A tryptophan on a β-strand is the most distinctive residue of this site, lying near several arginines and aspartates. The target is a RelE/ParE family toxin of a type II toxin-antitoxin system from Azospirillaceae, and the binder is a 122-residue nanobody. Every structure and outcome here is computed, and none comes from measurement.

Target sequence: MEVIFAPAAIADLIAIRNYIGHFNPAAARRMALRLRSATQSLADLPDRGRLRRDGARELVAVHPYVIVYDVTPPRVTILRVWHGAQNRP

Starting nanobody: QVQLVESGGGLVQPGGSLRLSCAASGFTSGILYMGWYRQAPGKQRELVARFFSNGTTDYADSVKGRFTISGDNAKNTVYLQMNSLKPEDTAVYYCNARRDSPRNPYSFDDYWGQGTQVTVSS

Predicted complex (target, then binder):
């Protein structure tokens, strides 16, 4: 399955990288690689994240971030990357 | 809330063209994408095309090269140009919008139009 990123998810990833990068540029790069690896895994494992009440899925593999996505074959669309949000539907 | 008004469905012969439109009104801040789904009798609703807030587009493989989604951000409107229509395209076409929920920033709201029938038959 193809993995694509919504504009809001790209903005989230940029904000995460900038935030961490102010404190530790190497940690920012490592986090970016971990997020990339987790999102790419959804190409083969689209049901890996739990189903949300709003019909999207969420994957918590990269603490403290939550990858929020939908599955519309043949694509997985990354919608948002949120910090460990607890207000789940 | 977001209200979706769609138009442009109808009956057309194979090889013909139709143009659907969908206008969003109400509180439209935070819309992530607008798009079109379709549902044929006895089948599940399937994605046709999406138009994201930055102009990026997404298509089902079955419509690539035949259908074009476009948007007018000033009017909060998306259009689906459907060319080279086939009997397999016969379905009810639903406009859809998804946005960040204004009550809870970690959830989404989905909005749906009433549907417009597209029939491709000789």
């Amino acid at each position: 399955m193809e993995v694509i990123f919504a504009p809001a998810a790209i903005a989230d990833l940029i904000a995460i990288r900038n935030y961490i990068g102010h404190f530790n540029p190497a940690a920012a790069r490592r986090m970016a690689l971990r997020l990339r690896s987790a999102t790419q895994s959804l190409a083969d494992l689209p049901d890996r994240g739990r189903l949300r009440r709003d019909g999207a899925r969420e994957l918590v593999a990269v603490h403290p971030y939550v990858i929020v996505y939908d599955v519309t074959p043949p694509r997985v669309t990354i919608l948002r990357v949120w910090h460990g949000a607890q207000n789940r539907p | 809330q977001v209200q979706l008004v769609e138009s442009g469905g109808g009956l057309v012969q194979p090889g013909g063209s139709l143009r659907l439109s969908c206008a969003a009104s109400g509180f439209t801040s935070g819309i992530l994408y607008m798009g079109w789904y379709r549902q044929a009798p006895g089948k599940q609703r399937e994605l046709v095309a999406r138009f994201f807030s930055n102009g990026t587009t997404d298509y089902a493989d079955s419509v690539k090269g035949r259908f074009t989604i476009s948007g007018d951000n000033a009017k909060n409107t998306v259009y689906l140009q459907m060319n080279s229509l086939k009997p397999e395209d016969t379905a009810v076409y639903y406009c859809n919008a998804r946005r960040d929920s204004p009550r809870n920033p970690y959830s989404f709201d989905d909005y749906w139009g009433q549907g417009t029938q597209v029939t491709v038959s000789s």

Numbering is sequential along each chain, without an antibody scheme. In the binder's CDR2, Arg50 forms a salt bridge with target Asp70, Asp58 forms one with target Arg75, and Phe52 rests against target Ala6, Pro7 and Thr77. In CDR3, Asp100 pairs with target Arg80, while Tyr106 and Phe108 both lie against target Trp82. Replacements are always in the binder, and each trial is compared with the reference, the best design so far.

Trial 1, p.Tyr106Gly, leaves predicted binding about the same. Glycine gives up the ring's contact with target Trp82 and Asn87 but keeps the backbone hydrogen bond to target Arg52. Binder Arg98 gains a salt bridge to target Asp70, which may offset the loss. The reference stays.

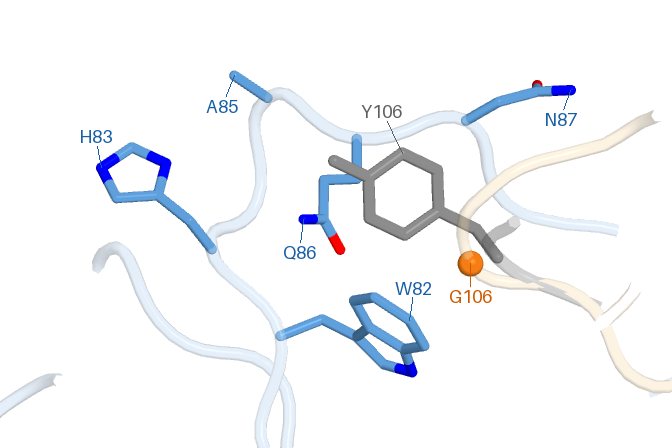
Position 106 in p.Tyr106Gly near target Trp82 and Asn87, with the old side chain gray, the new one orange and target residues blue. In every panel, a dashed line is a polar contact in that particular model; the text goes by what most predictions agree on, which may be fewer bonds.

Trial 2, p.Tyr106Trp, gives a poorer predicted binder and is dropped. The larger ring adds contact with target Gln86 and Arg88, hydrogen-bonding to the Gln86 backbone, and binder Arg98 again pairs with target Asp70. However, binder Arg50 loses its hydrogen bond to target Thr72. Accommodating the bulk may disturb the fit elsewhere.

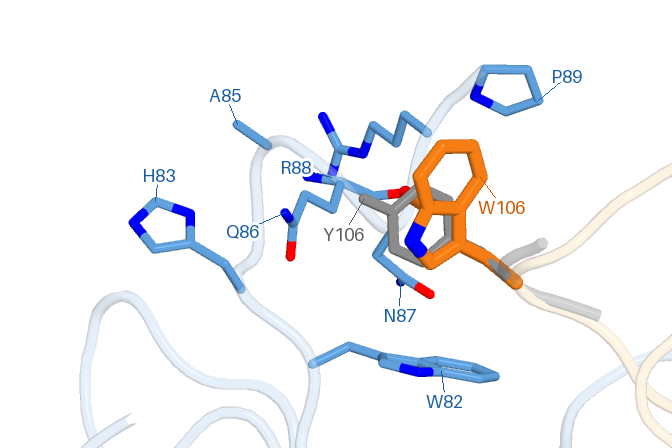
The p.Tyr106Trp replacement beside target Trp82, Gln86, Asn87 and Arg88.

In trial 3, p.Arg50Tyr, the modelled interface deteriorates sharply, and the binder cannot be placed reliably. Arginine pairs with target Asp70 and hydrogen-bonds to target Thr72 and Thr77. A rigid, neutral ring probably suits this polar patch badly. Arg50 stays.

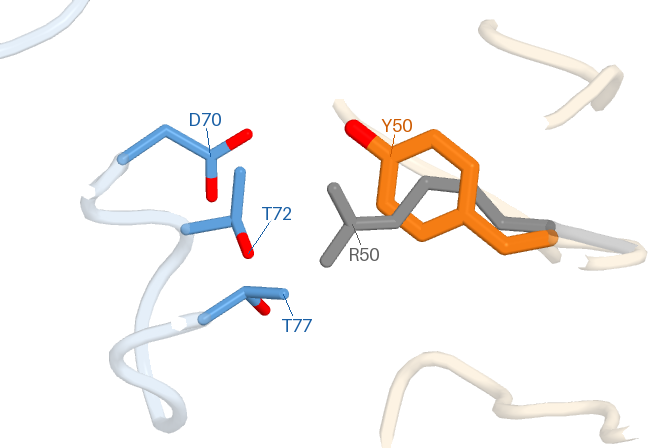
The p.Arg50Tyr variant laid onto the earlier pose, with target Asp70, Thr72 and Thr77.

Trial 4 combines p.Pro105Arg and p.Ser107Gly, with little predicted change. Proline has no steady contact, arginine only grazes target Gln86, and position 107 remains peripheral. Binder Tyr106 gains a hydrogen bond to the target His83 backbone, while binder Phe108 loses its packing against target Asp54. Neither replacement is kept.

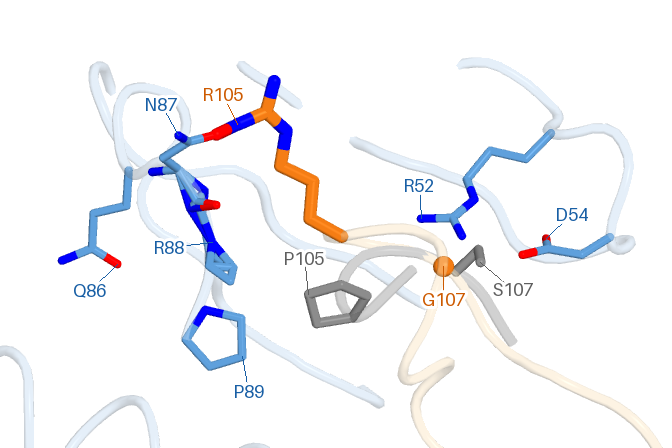
The p.Pro105Arg and p.Ser107Gly replacements near target Arg52, Asp54 and Gln86.

Trial 5, p.Asn54Asp, is computed to be roughly neutral and is not adopted. These similarly shaped side chains both lean on target Pro7, and the new negative charge finds no partner.

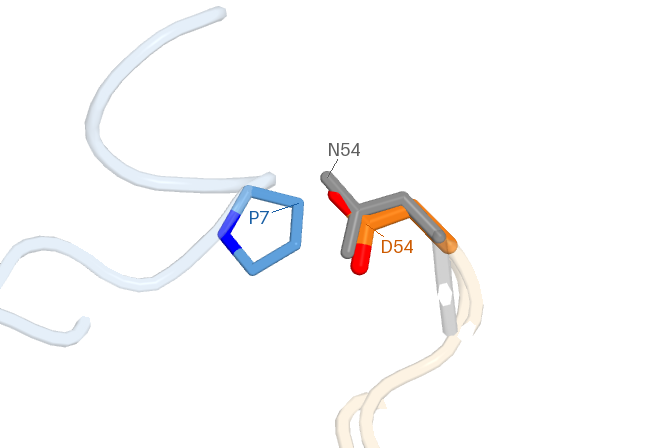
The p.Asn54Asp replacement next to target Pro7.

With p.Asn54Lys and p.Asn104Arg, the design in trial 6 is expected to be a stronger binder. Lysine keeps the contact with target Pro7, possibly through its long aliphatic stem. Position 104 goes from no steady contact to brushing target Pro89. These small changes do not explain the gain, and the trial cannot apportion credit. Both replacements enter the reference.

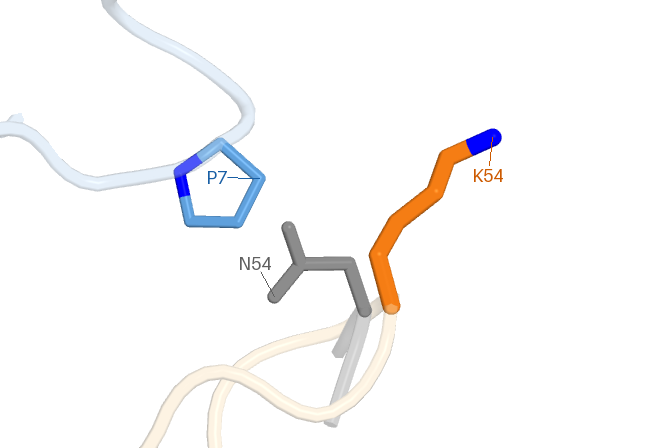
The p.Asn54Lys replacement next to target Pro7.

Trial 7, pairing p.Tyr59Ala with p.Arg98Asn, is predicted to weaken binding greatly. Position 59 loses its backbone hydrogen bond to target Arg75. The short asparagine no longer reaches the target Asp54 backbone, to which arginine donates a hydrogen bond. Binder Asp58 gains contact with target Ile4, but links in both CDR2 and CDR3 are gone. Either loss could dominate, and both replacements are discarded.

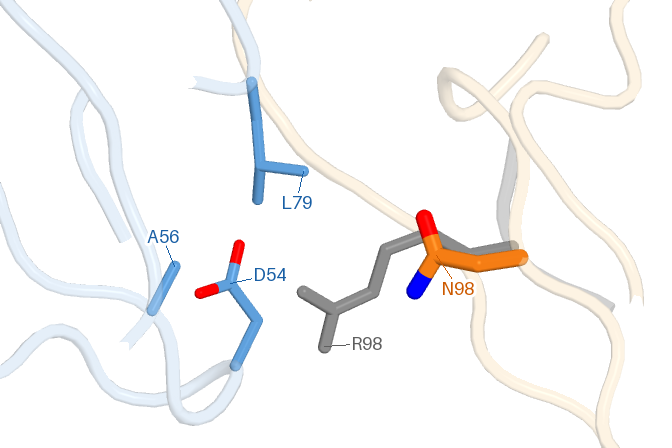
The p.Arg98Asn replacement with target Asp54, Ala56 and Leu79.

Trial 8, p.Leu32Thr in CDR1, is computed to be unfavorable. Leucine lightly touches target Ala8 and Arg80, whereas threonine just reaches target Leu79. Binder Asp58 and Tyr106 gain packing against target Ile4 and Asn87, respectively, so the contacts offer no clear explanation. Leucine may help shape the loop, and it stays.

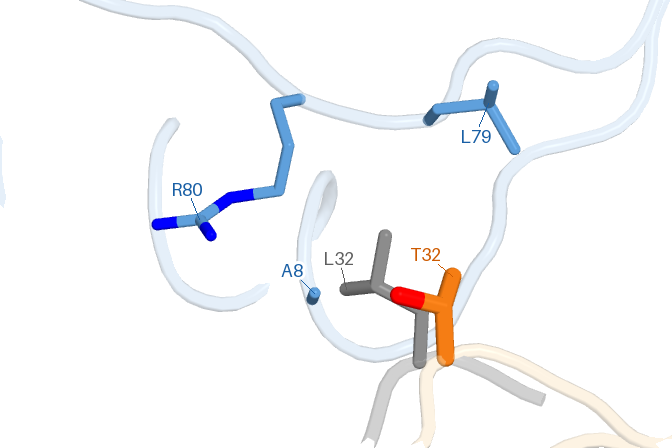
The p.Leu32Thr replacement among target Ala8, Leu79 and Arg80.

Trial 9, p.Asp58Tyr, yields a poorer predicted binder and is set aside. Tyrosine still lies against target Arg75 but cannot form the salt bridge, and binder Arg50 loses its hydrogen bond to target Thr77. Packing alone seems an inadequate substitute for the charge pair.

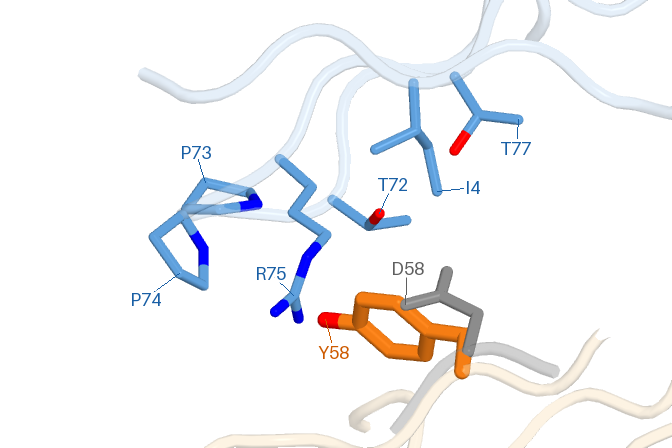
The p.Asp58Tyr replacement near target Ile4, Arg75 and Thr77.

In trial 10, p.Ser107Thr leaves the modelled interface about as good as before. Both small hydroxyl side chains merely skim target Arg52 and Trp82, so the extra methyl has little to do. Binder Asp58 picks up contact with target Ile4, and the reference is unchanged.

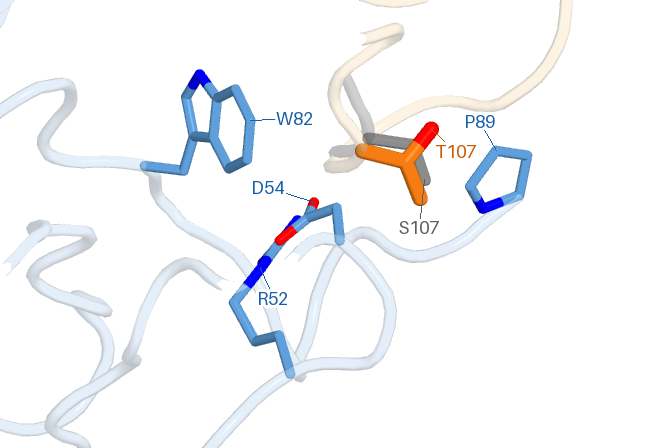
The p.Ser107Thr replacement with target Arg52, Asp54, Trp82 and Pro89.

Trial 11, p.Asp58Gly, is predicted to weaken binding. Both the packing and the salt bridge with target Arg75 disappear, although binder Tyr33 gains contact with target Leu79. Large and small neutral residues now fare poorly here, which points to the negative charge. Asp58 stays.

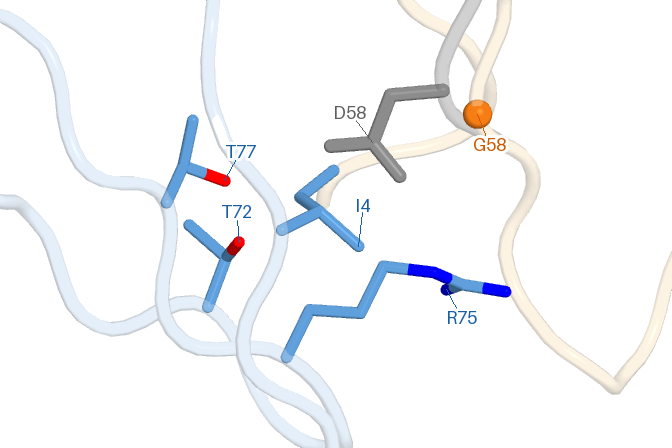
The p.Asp58Gly replacement facing target Thr72, Arg75 and Thr77.

Trial 12 combines p.Tyr106Gln and p.Phe108Asn, and the modelled interface deteriorates. Glutamine loses the contact with target Trp82 and the backbone bond to target Arg52. Asparagine abandons the patch that phenylalanine covers on target Val68, Leu79, Arg80 and Trp82. The binder shifts, bringing its Leu32 and Tyr33 against target Leu79 and its Arg98 near the like-charged target Arg52. Polar amides probably cover this largely nonpolar surface poorly, though their effects are not separated. Neither is kept.

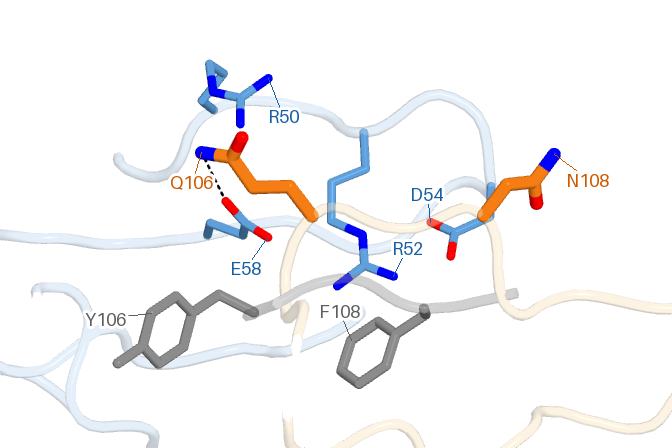
The p.Tyr106Gln and p.Phe108Asn replacements near target Arg52, Asp54 and Glu58, with the old binder laid onto the new pose.

The design in trial 13, with p.Lys54Asn and p.Ser107Thr, is expected to be a weaker binder and is dropped. Asparagine still meets target Pro7, and threonine now rests against target Pro89. Since p.Ser107Thr alone is neutral on this reference, losing lysine is the likelier cause, though the contacts do not show why.

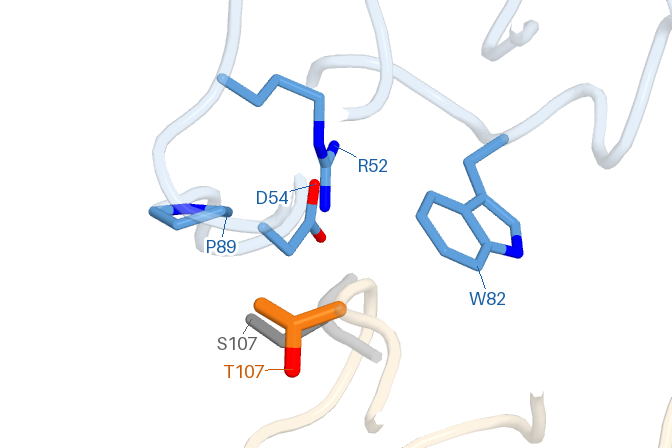
The p.Ser107Thr replacement beside target Arg52, Trp82 and Pro89.

Trial 14, p.Arg50Tyr with p.Phe108Leu, is computed to be highly unfavorable, and neither replacement is adopted. No trustworthy binding arrangement emerges, so the new contacts cannot be read. Removing arginine's links to target Asp70 and Thr77 echoes trial 3, and tyrosine could account for the result by itself.

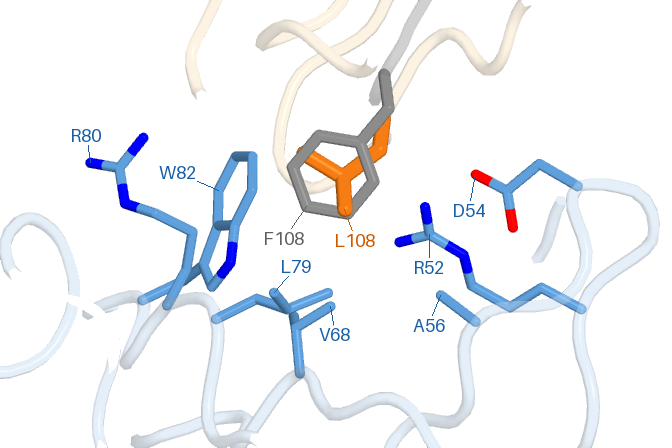
The p.Phe108Leu replacement with target Val68, Leu79, Arg80 and Trp82.

Trial 15, p.Tyr59His, produces a better predicted binder and becomes the reference. The backbone hydrogen bond to target Arg75 persists and nothing new appears, so the contacts leave the gain unexplained. The smaller ring may support the local backbone more comfortably.

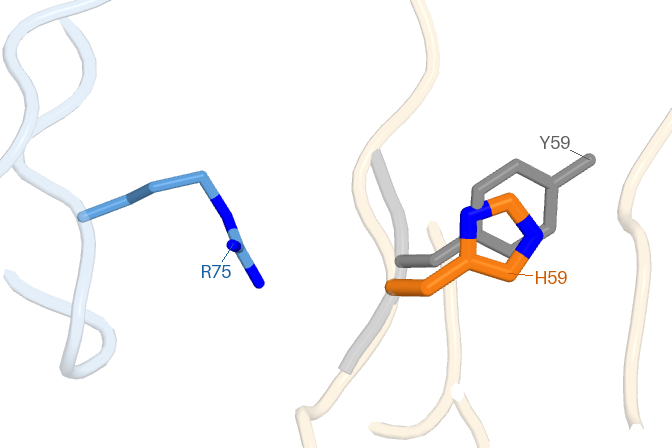
The p.Tyr59His replacement beside target Arg75.

In trial 16, p.Lys54Asn and p.Tyr106Gly together are predicted to weaken binding. Position 54 keeps its contact with target Pro7. Glycine retains the backbone bond to target Arg52 but leaves target Trp82, while binder Phe108 gains contact with target Ala56. Glycine's neutrality in trial 1 again suggests that lysine matters, although the background differs. The reference stays.

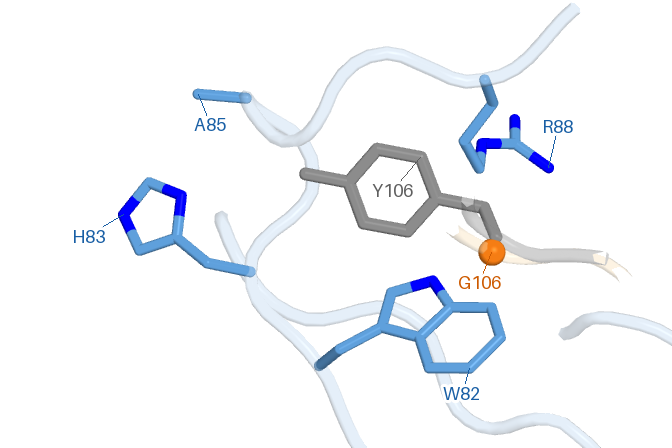
The p.Tyr106Gly replacement near target Trp82, His83 and Arg88.

With p.Phe108Leu alone, in trial 17, the modelled interface improves, and the replacement is kept. Leucine holds on to target Trp82 and gains packing and a backbone hydrogen bond with target Asp54, while releasing target Val68, Leu79 and Arg80. Binder Leu32 and Tyr33 now cover target Leu79, and Tyr33 hydrogen-bonds to target Asp70. Binder Arg50 loses its salt bridge to that aspartate, and binder Asp61 leaves target Pro74. The smaller hydrophobic side chain may let CDR1 settle closer.

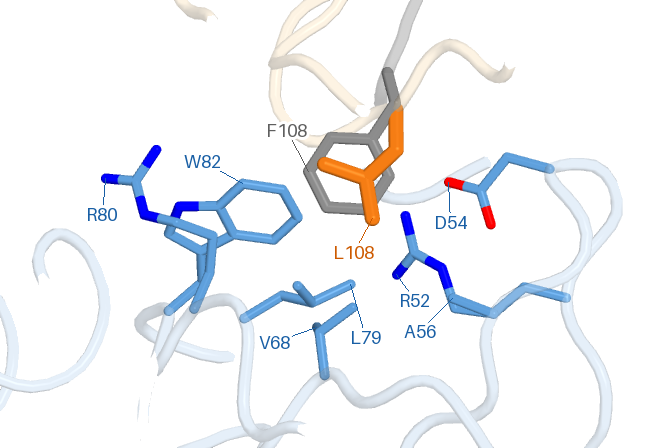
The p.Phe108Leu replacement among target Asp54, Val68, Leu79 and Trp82.

This design is the best overall, carrying p.Asn54Lys, p.Tyr59His, p.Asn104Arg and p.Phe108Leu. It is a far better predicted binder than the start, and its interface is modelled with confidence.

Final nanobody: QVQLVESGGGLVQPGGSLRLSCAASGFTSGILYMGWYRQAPGKQRELVARFFSKGTTDHADSVKGRFTISGDNAKNTVYLQMNSLKPEDTAVYYCNARRDSPRRPYSLDDYWGQGTQVTVSS

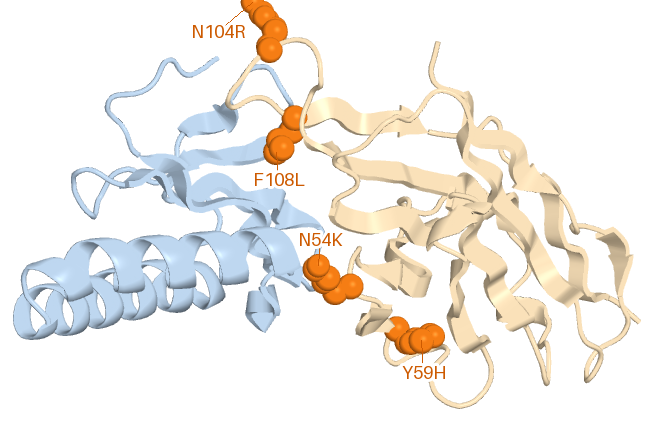
The whole final complex, with the target pale blue, the binder pale orange and side chains that differ from the start as orange spheres.

For this target, the predictions favor complementary charges around a nonpolar patch. Binder Asp58 pairs with target Arg75, Arg98 with target Asp70, and Asp100 with target Arg80. Only the first pairing is tested by single replacements, which argue for keeping the acid. Arginine is preferred to tyrosine at binder position 50, where it hydrogen-bonds to target Thr77, although its salt bridge appears dispensable.

On the nonpolar side, the predictions favor leucine at binder position 108 against target Trp82, with Leu32 and Tyr33 over target Leu79. Binder Phe52, never varied, lies against the target's Pro7, beside the favored Lys54. Histidine is preferred at position 59, whose backbone bonds to target Arg75, and position 107 tolerates small residues.

The predictions discourage tyrosine at binder position 50, neutral residues at 58, threonine at 32 and tryptophan at 106. They also argue against shortening positions 59 and 98 together, or placing polar amides at both 106 and 108.